The target was a C1q domain-containing protein from Actinomycetes. Its binding site was a largely hydrophobic helical surface, bordered by loops and the C-terminal strand.

Target sequence: MTNLPVPNPRTAVAGEFETAAYFNMFRDAVNFLANKPMAEVYQAASQSIPNGAFTAITMDSTILDTNGQHSNTTNNSRFTCQVAGWYSVSGGIGFLTNATGARGAVIYKNGAALSQSTGTITAASPAIHVATAGDFLVQLAVGDYVELFGFQSSGGALGTAGSGYYPYLYVRWDHA

The starting design was a 63-residue, three-helix minibinder: SERERFNRLMRELAEAAGRVVENHSRKDLELVLELIDQIIEILERNGGSTEYFEKAREFFERY

In silico complex, binder last:
């Protein structure tokens, strides 16, 4: 068995400098597309959300972070872009049981809401309700950041839900 | 010559894959697959290893 992921990098292209350069360009494209910048992060510990206020959702847990784009502790509501491009962004928020008002999820870029990302629901019964945002494409420069914001209007503070309903943020590079 | 054709196909492949990275082009993705097939054919005729390009084809077929 040849060495993976480049089982025979010198075979047919050996001896041609121009051809070797083009082979390496192709290999680099494949490796990048196979290893796209992305993160999937979530909130394990419940966060109390004030009534009537869009509130950044802190993500204290990481499933995947390919490029050091998220910290579970420092500015932990953020995915911070390390590779410029267009990103697919989505998130969702489970709220603890309450039958009153609305629940909302919105993606923010650099502290401002992205208007096309807003998802809302009306609470209809005593249940855990999930509001989602996205997915949609957003252009990010290096250092730009996105966050998931939650909203609820139950009339008082309301916590985010746990297991099975964890708030999450998923961000994946789509193209340059 | 087959050497000249191989060199041209490698350039075209690198350029097409670059466009897939740049703009998510379905047209260029299909071109990448066609070019990989032609490169595999040349390698087979000349006793070269096809393993890398077969794996790359699998990747792009699922892309």

The site ran along the target's helical residues from T19 to A34, with P7, K36 and W173 to A176 alongside. The binder met it mainly with helices 1 and 3. All structures and binding outcomes here were predicted from modeled complexes, not measured. Each variant was made from the current lead, initially the starting design, and every replacement was in the binder.

## Variant 1: E22D, L43I

E22, in helix 1, made a backbone-to-backbone hydrogen bond with target A176, while L43, in helix 2, had no lasting target contact. The thing to know about this pair is that it left the predicted interaction about the same, so the lead stayed. D22 only grazed target H175 and A176, and I43 remained uninvolved, suggesting that the hydrogen bond was dispensable.

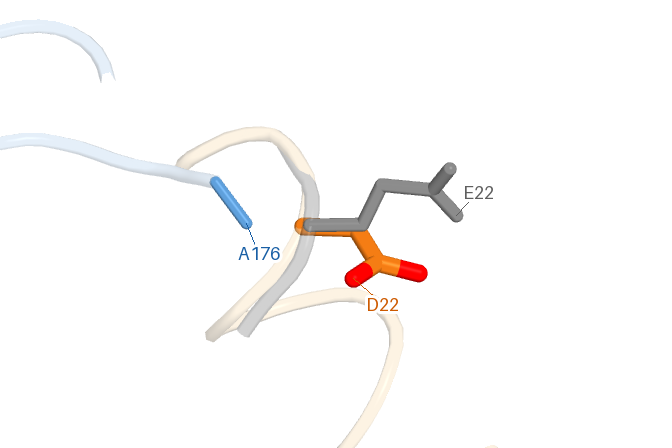
E22D beside target A176, with the old side chain gray, the new one orange and target residues blue. Only one of the repeated predictions is pictured each time, with dashes for its possible hydrogen bonds; the text counts only contacts that most of the models share.

## Variant 2: A14I, E22I

A14, in helix 1, sat against target Y22 and M25, and E22 made the backbone bond to target A176. Predicted binding strength seemed far lower than for the current lead. No reliable complex emerged. Branched isoleucine may not have fitted where alanine did, though E22I could have contributed.

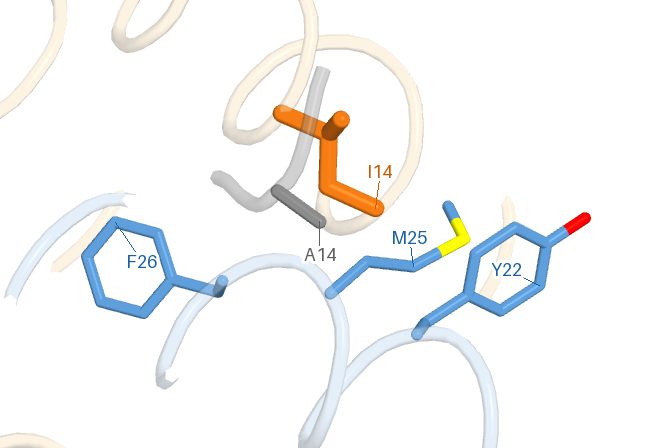
A14I with target Y22, M25 and F26.

## Variant 3: V21S, F60T

V21, in helix 1, touched target A29, F32, L33 and W173 and bonded to the backbone of target A176. F60, in helix 3, covered target F26, V30 and L33. The modeled hold on the target became much looser, with no dependable binding position. Two small polar side chains probably left too much hydrophobic surface uncovered.

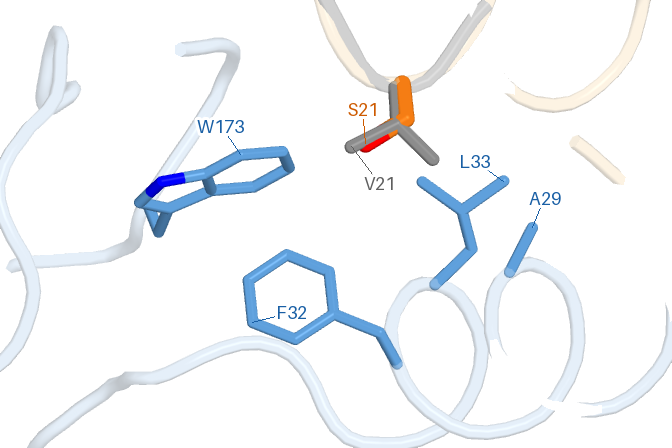
V21S, overlaid on the earlier pose, with target A29, F32, L33 and W173.

## Variant 4: Y52E, F60M

In helix 3, Y52 touched target V6, P7, F23 and F26, and F60 covered target F26, V30 and L33. These replacements left the predicted interaction roughly unchanged and were not kept. E52 reached only target F23, while M60 retained target V30 and L33. Methionine's hydrophobic chain, and a new contact between binder A56 and target V30, may have compensated for the lost rings.

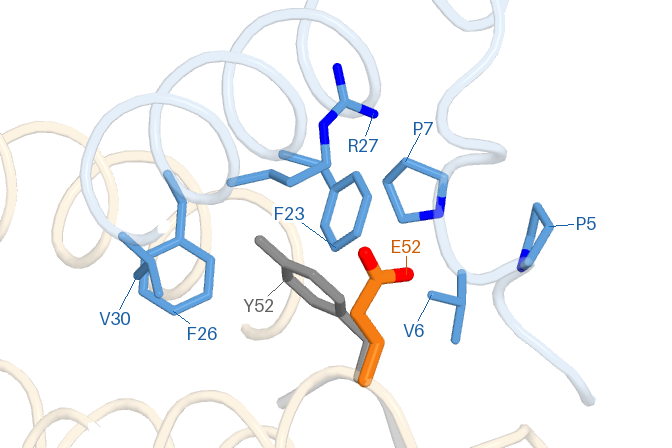
Y52E with target V6, P7, F23 and F26.

## Variant 5: V32Q, Y63Q

V32, in helix 2, brushed target F26. Y63, the binder's last residue, lay against target L33 and K36 and hydrogen-bonded to the latter. Computed binding strength fell far below the current lead's, and the binder could not be placed reliably. Glutamine may have been a poor substitute for the tyrosine ring, or may have disturbed the binder's own packing at position 32.

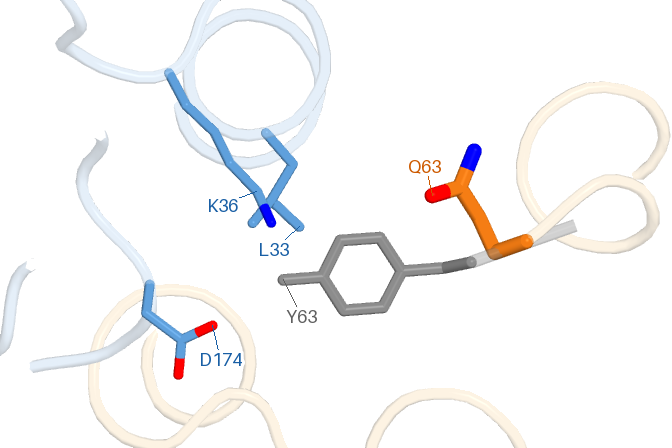
Y63Q with target L33, K36 and D174.

## Variant 6: R11Q, Y52G

R11, in helix 1, rested on target Y22, and Y52 spanned target V6, P7, F23 and F26. The predicted effect was a much looser hold, without a convincing complex. Since the variant with glutamate at 52 had held up, losing the ring seemed an incomplete explanation. Glycine also tends to destabilize helices, and R11Q may have added to the damage.

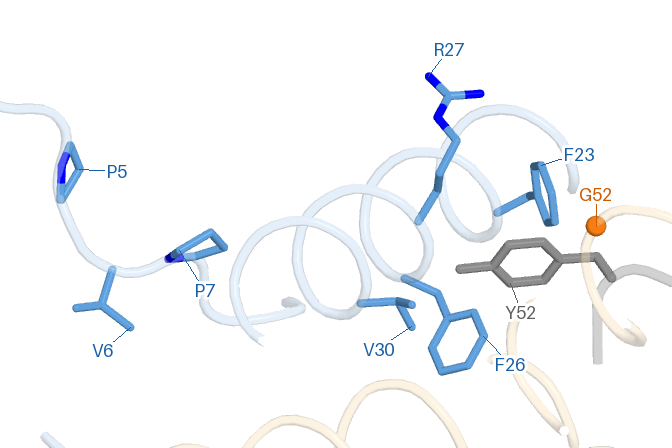
Y52G with target V6, P7, F23 and F26.

## Variant 7: L13M, L43F

L13, in helix 1, touched target F26, whereas L43 had no regular partner on the target. The pair made little difference to the modeled interaction, and the lead was retained. M13 still met target F26, now joined by binder A14 and V32, and F43 stayed out of the interface. Methionine apparently did leucine's hydrophobic job.

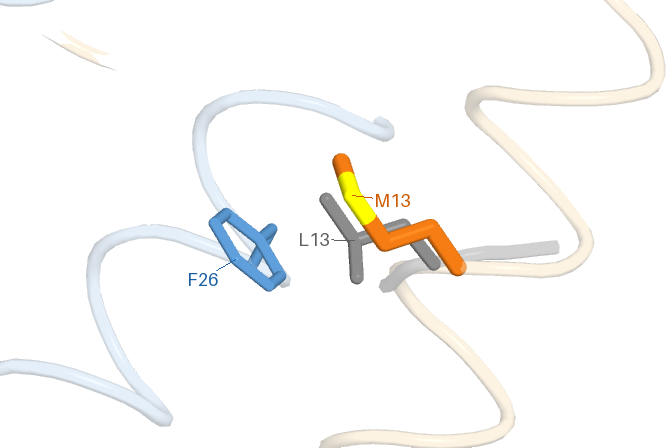
L13M with target F26.

## Variant 8: R3L, A14V

R3, early in helix 1, skimmed target G15 and E16, and A14 nestled against target Y22 and M25. Expected binding strength was far lower than for the current lead, and no trustworthy arrangement was found. Both branched replacements at 14 had now accompanied large losses, hinting at a tight space, although neither was tested alone.

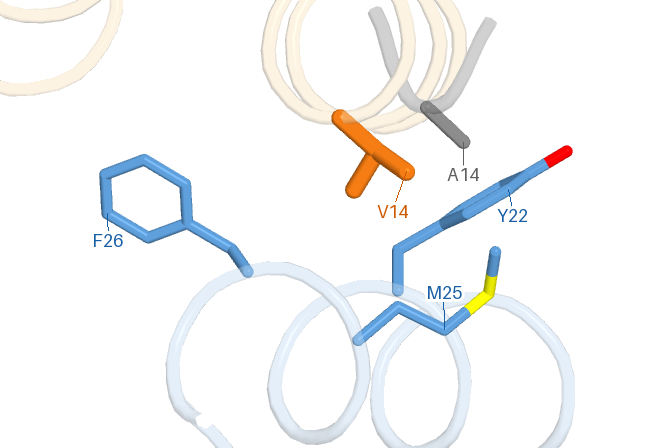
A14V with target Y22, M25 and F26.

## Variant 9: A17E, V20F

In helix 1, A17 faced target F26 and V20 lightly touched target L33. The predicted hold loosened sharply, leaving the binder's placement uncertain. Burying a charge against the target's aromatic ring would be costly, and the bulky F20 may have crowded the interface too.

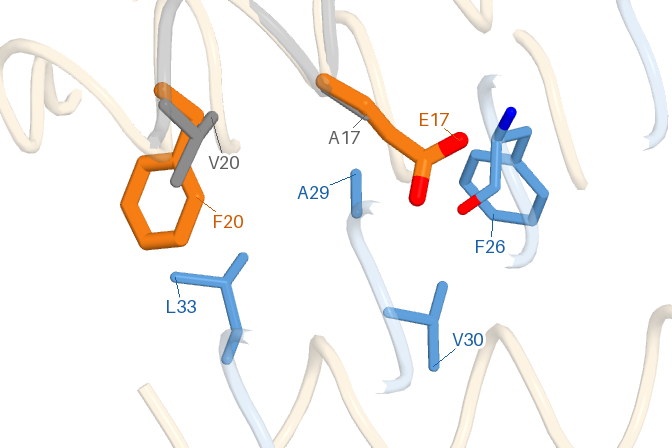
A17E and V20F, overlaid on the earlier pose, with target F26, A29, V30 and L33.

## Variant 10: R3I, Y63K

R3 grazed target G15 and E16, while Y63 met target L33 and hydrogen-bonded to target K36. This pair greatly weakened the predicted interaction and gave no reliable complex. Lysine could have been repelled by target K36, but loss of the ring would also fit the Y63Q result. R3I remained a possible cause, as R3L had been.

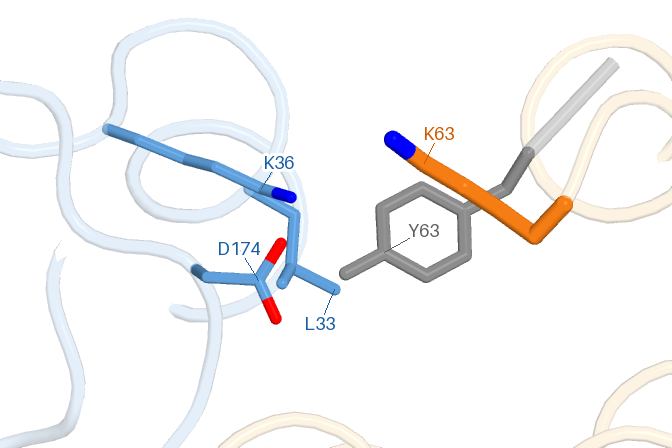
Y63K with target L33, K36 and D174.

## Variant 11: F6K, Y52F

F6, in helix 1, lay on target T19, and Y52 contacted target V6, P7, F23 and F26. Modeled binding strength seemed far below the current lead's. The binder shifted, putting K6 against target F17 and F52 against target P9, F23, F26 and R27. Trading a ring for a charge at 6 may have unsettled that end of the interface.

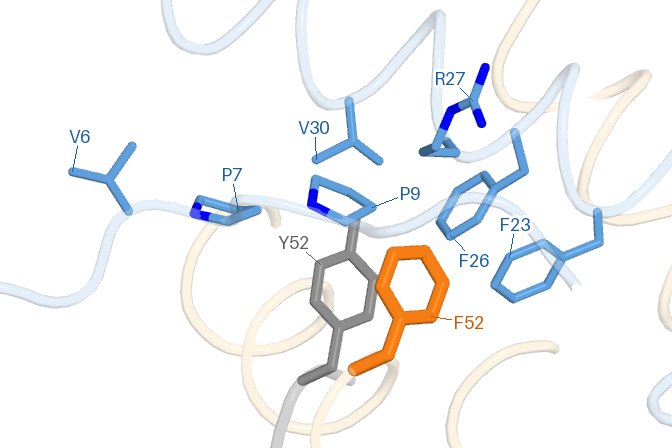
Y52F with target P9, F23, F26 and R27.

## Variant 12: N7A, R62N

N7, in helix 1, hydrogen-bonded to target T19, and R62, in helix 3, made no persistent target contact. The predicted hold was neither much tighter nor looser, so the lead stood. A7 only brushed target T19, and N62 remained free of the target. That hydrogen bond probably contributed little.

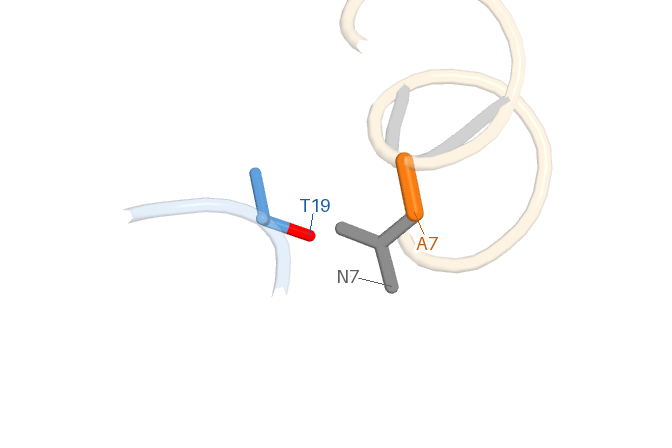
N7A with target T19, the old binder overlaid on the new pose.

## Variant 13: S49V, A56R

S49 lay in a loop with no stable target contact, while A56, in helix 3, sat against target F26. Together the replacements severely weakened the computed interaction, and no credible binding position emerged. Arginine was probably too long and too charged for this spot, although valine might also have strained the loop.

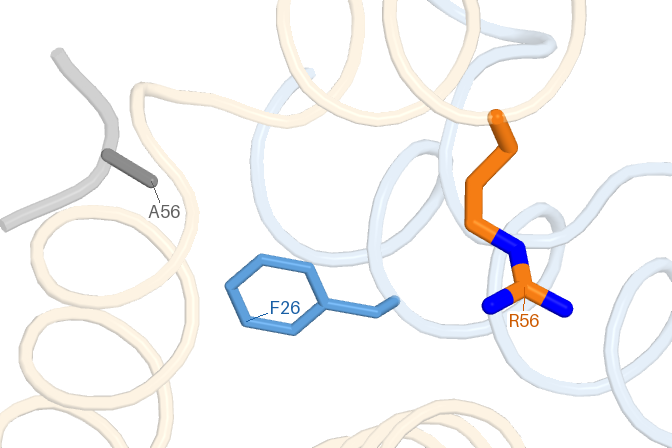
A56R, overlaid on the earlier pose, with target F26.

## Variant 14: Y52F, F59H

Y52 touched target V6, P7, F23 and F26, and F59, further along helix 3, touched target L33 and A34. Predicted binding strength seemed level with the current lead's, which stayed in place. In a shifted pose, F52 met target F23, F26 and R27, and H59 kept only target A34. Y52F could evidently be tolerated, pointing to F6K as the likelier problem in variant 11.

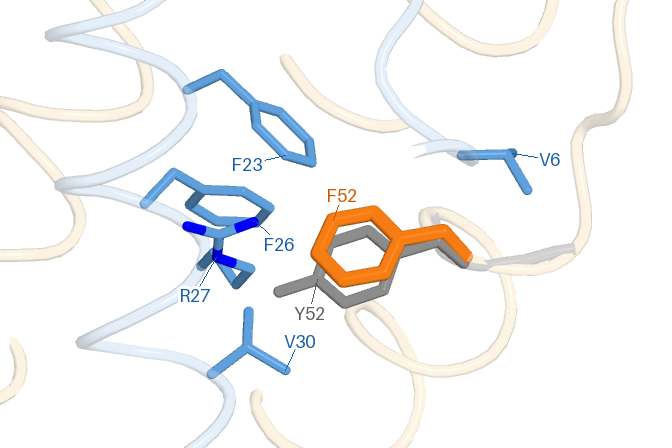
Y52F with target F23, F26 and R27, the old binder overlaid on the new pose.

## Variant 15: H24K, Y52F

H24, in the loop after helix 1, rested on target H175, and Y52 lay across target V6, P7, F23 and F26. The predicted hold became tighter, and this variant became the current lead. The binder shifted, with F52 again on target F23, F26 and R27. K24 touched target H175 and formed a salt bridge with target D174, despite the nearby positive charge of target K36. That bridge plausibly explained the gain, since Y52F had brought none with other partners, but H24K was never tested alone.

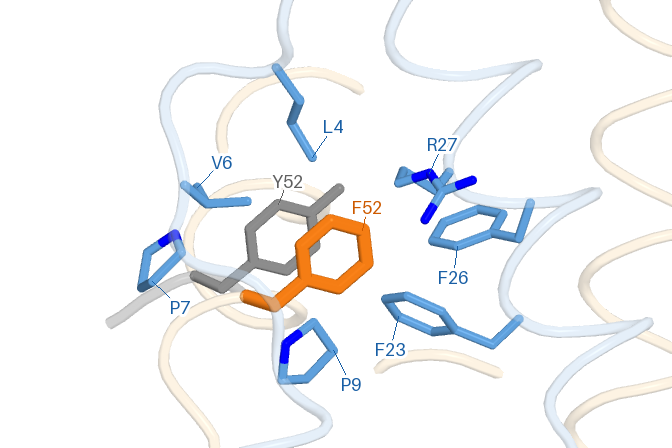
Y52F with target F23, F26 and R27.

## Variant 16: V21L, F59L

In the new lead, V21 touched target L33 and W173 and bonded to the backbone of target A176, while F59 touched target L33 and A34. This pair strengthened the predicted interaction and was carried forward. L21 kept valine's contacts and added target P7 and A29, whereas L59 retained only target A34. Binder F52 and A56 gained target V30 as F60 lost it, and K24 no longer sat close to target K36. The longer side chain at 21 probably filled its hydrophobic patch better, though the credit could not be divided.

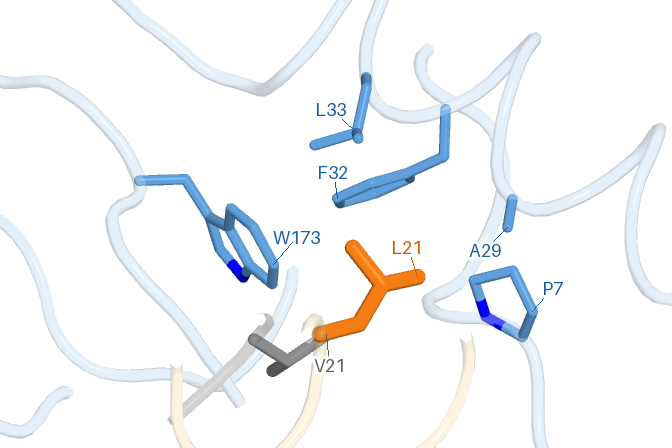
V21L with target P7, A29, F32, L33 and W173.

## Variant 17: F6Y, L21N

F6 lay on target T19, and L21 touched target P7, A29, L33 and W173, with a backbone bond to target A176. Computed binding strength seemed far lower than for the current lead. Y6 still met target T19, but N21 merely skimmed target F32, L33, W173 and A176. Like the earlier serine variant, this suggested that position 21 needed a hydrophobic side chain.

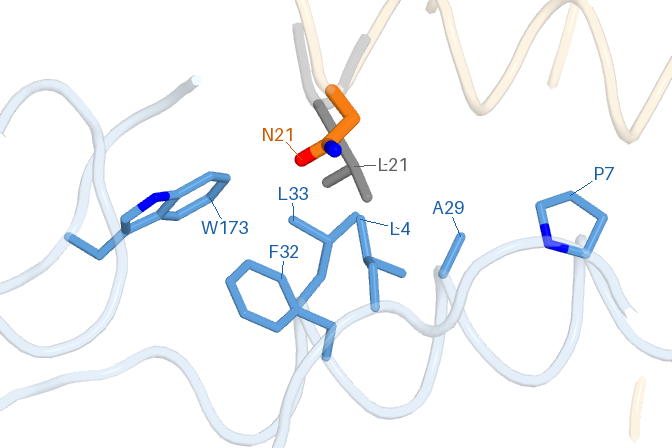
L21N with target P7, A29, F32, L33 and W173.

## Variant 18: R11L, L59I

R11 rested on target Y22, and L59 on target A34. The modeled hold was about as tight as before, and the lead was unchanged. L11 kept target Y22, while I59 touched target L33 as well as A34. Arginine's charge was apparently unnecessary, and position 59 seemed accommodating.

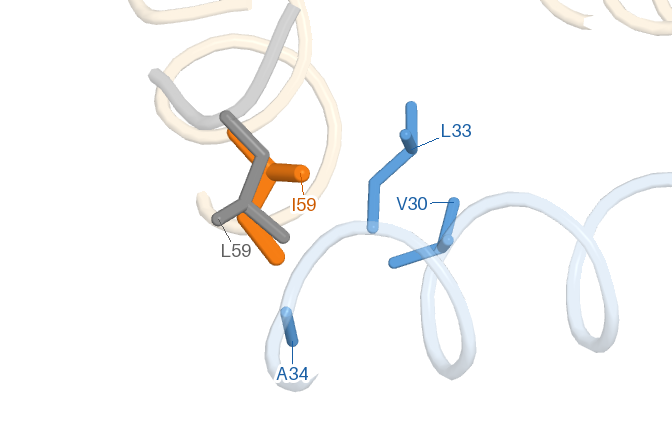
L59I with target V30, L33 and A34.

## The final design

The overall best was variant 16, carrying V21L, H24K, Y52F and F59L. It was predicted to bind far better than the starting design, with a confidently modeled interface.

Final sequence: SERERFNRLMRELAEAAGRVLENKSRKDLELVLELIDQIIEILERNGGSTEFFEKARELFERY

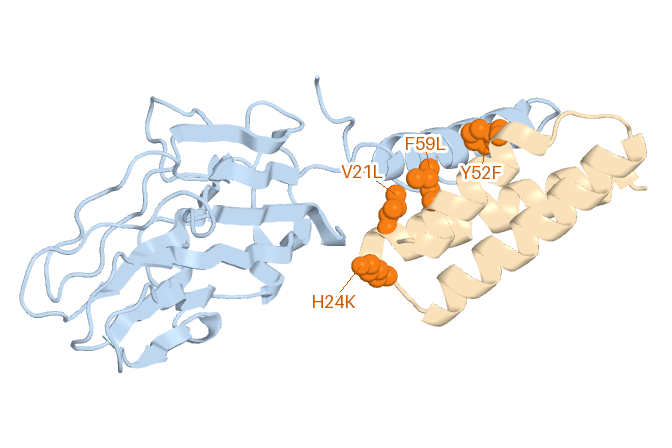
The final complex, with the target pale blue, the binder pale orange and side chains that differ from the start shown as orange spheres.

## What the target wanted

The predictions favored hydrophobic coverage of the target's helical surface, especially target F26, which was surrounded by binder L13, A17, I36, F52, F53, A56 and F60. They favored alanine at binder positions 14, 17 and 56, where the helices approached closely. At the target's C-terminal end, they favored leucine at binder 21 against target L33 and W173, and lysine at 24 opposite target D174. Binder Y63 was worth keeping: it finally touched target L33 and W173 and hydrogen-bonded to the backbone of target D174. Binder positions 7, 11, 13 and 59 allowed some variation, and 60 accepted methionine.

Because replacements came in pairs, the warnings were inferences. The predictions argued against bulk or charge at binder 14, 17 and 56, polar residues at 21, threonine at 60, glycine at 52, lysine at 6, and losing the ring at 63.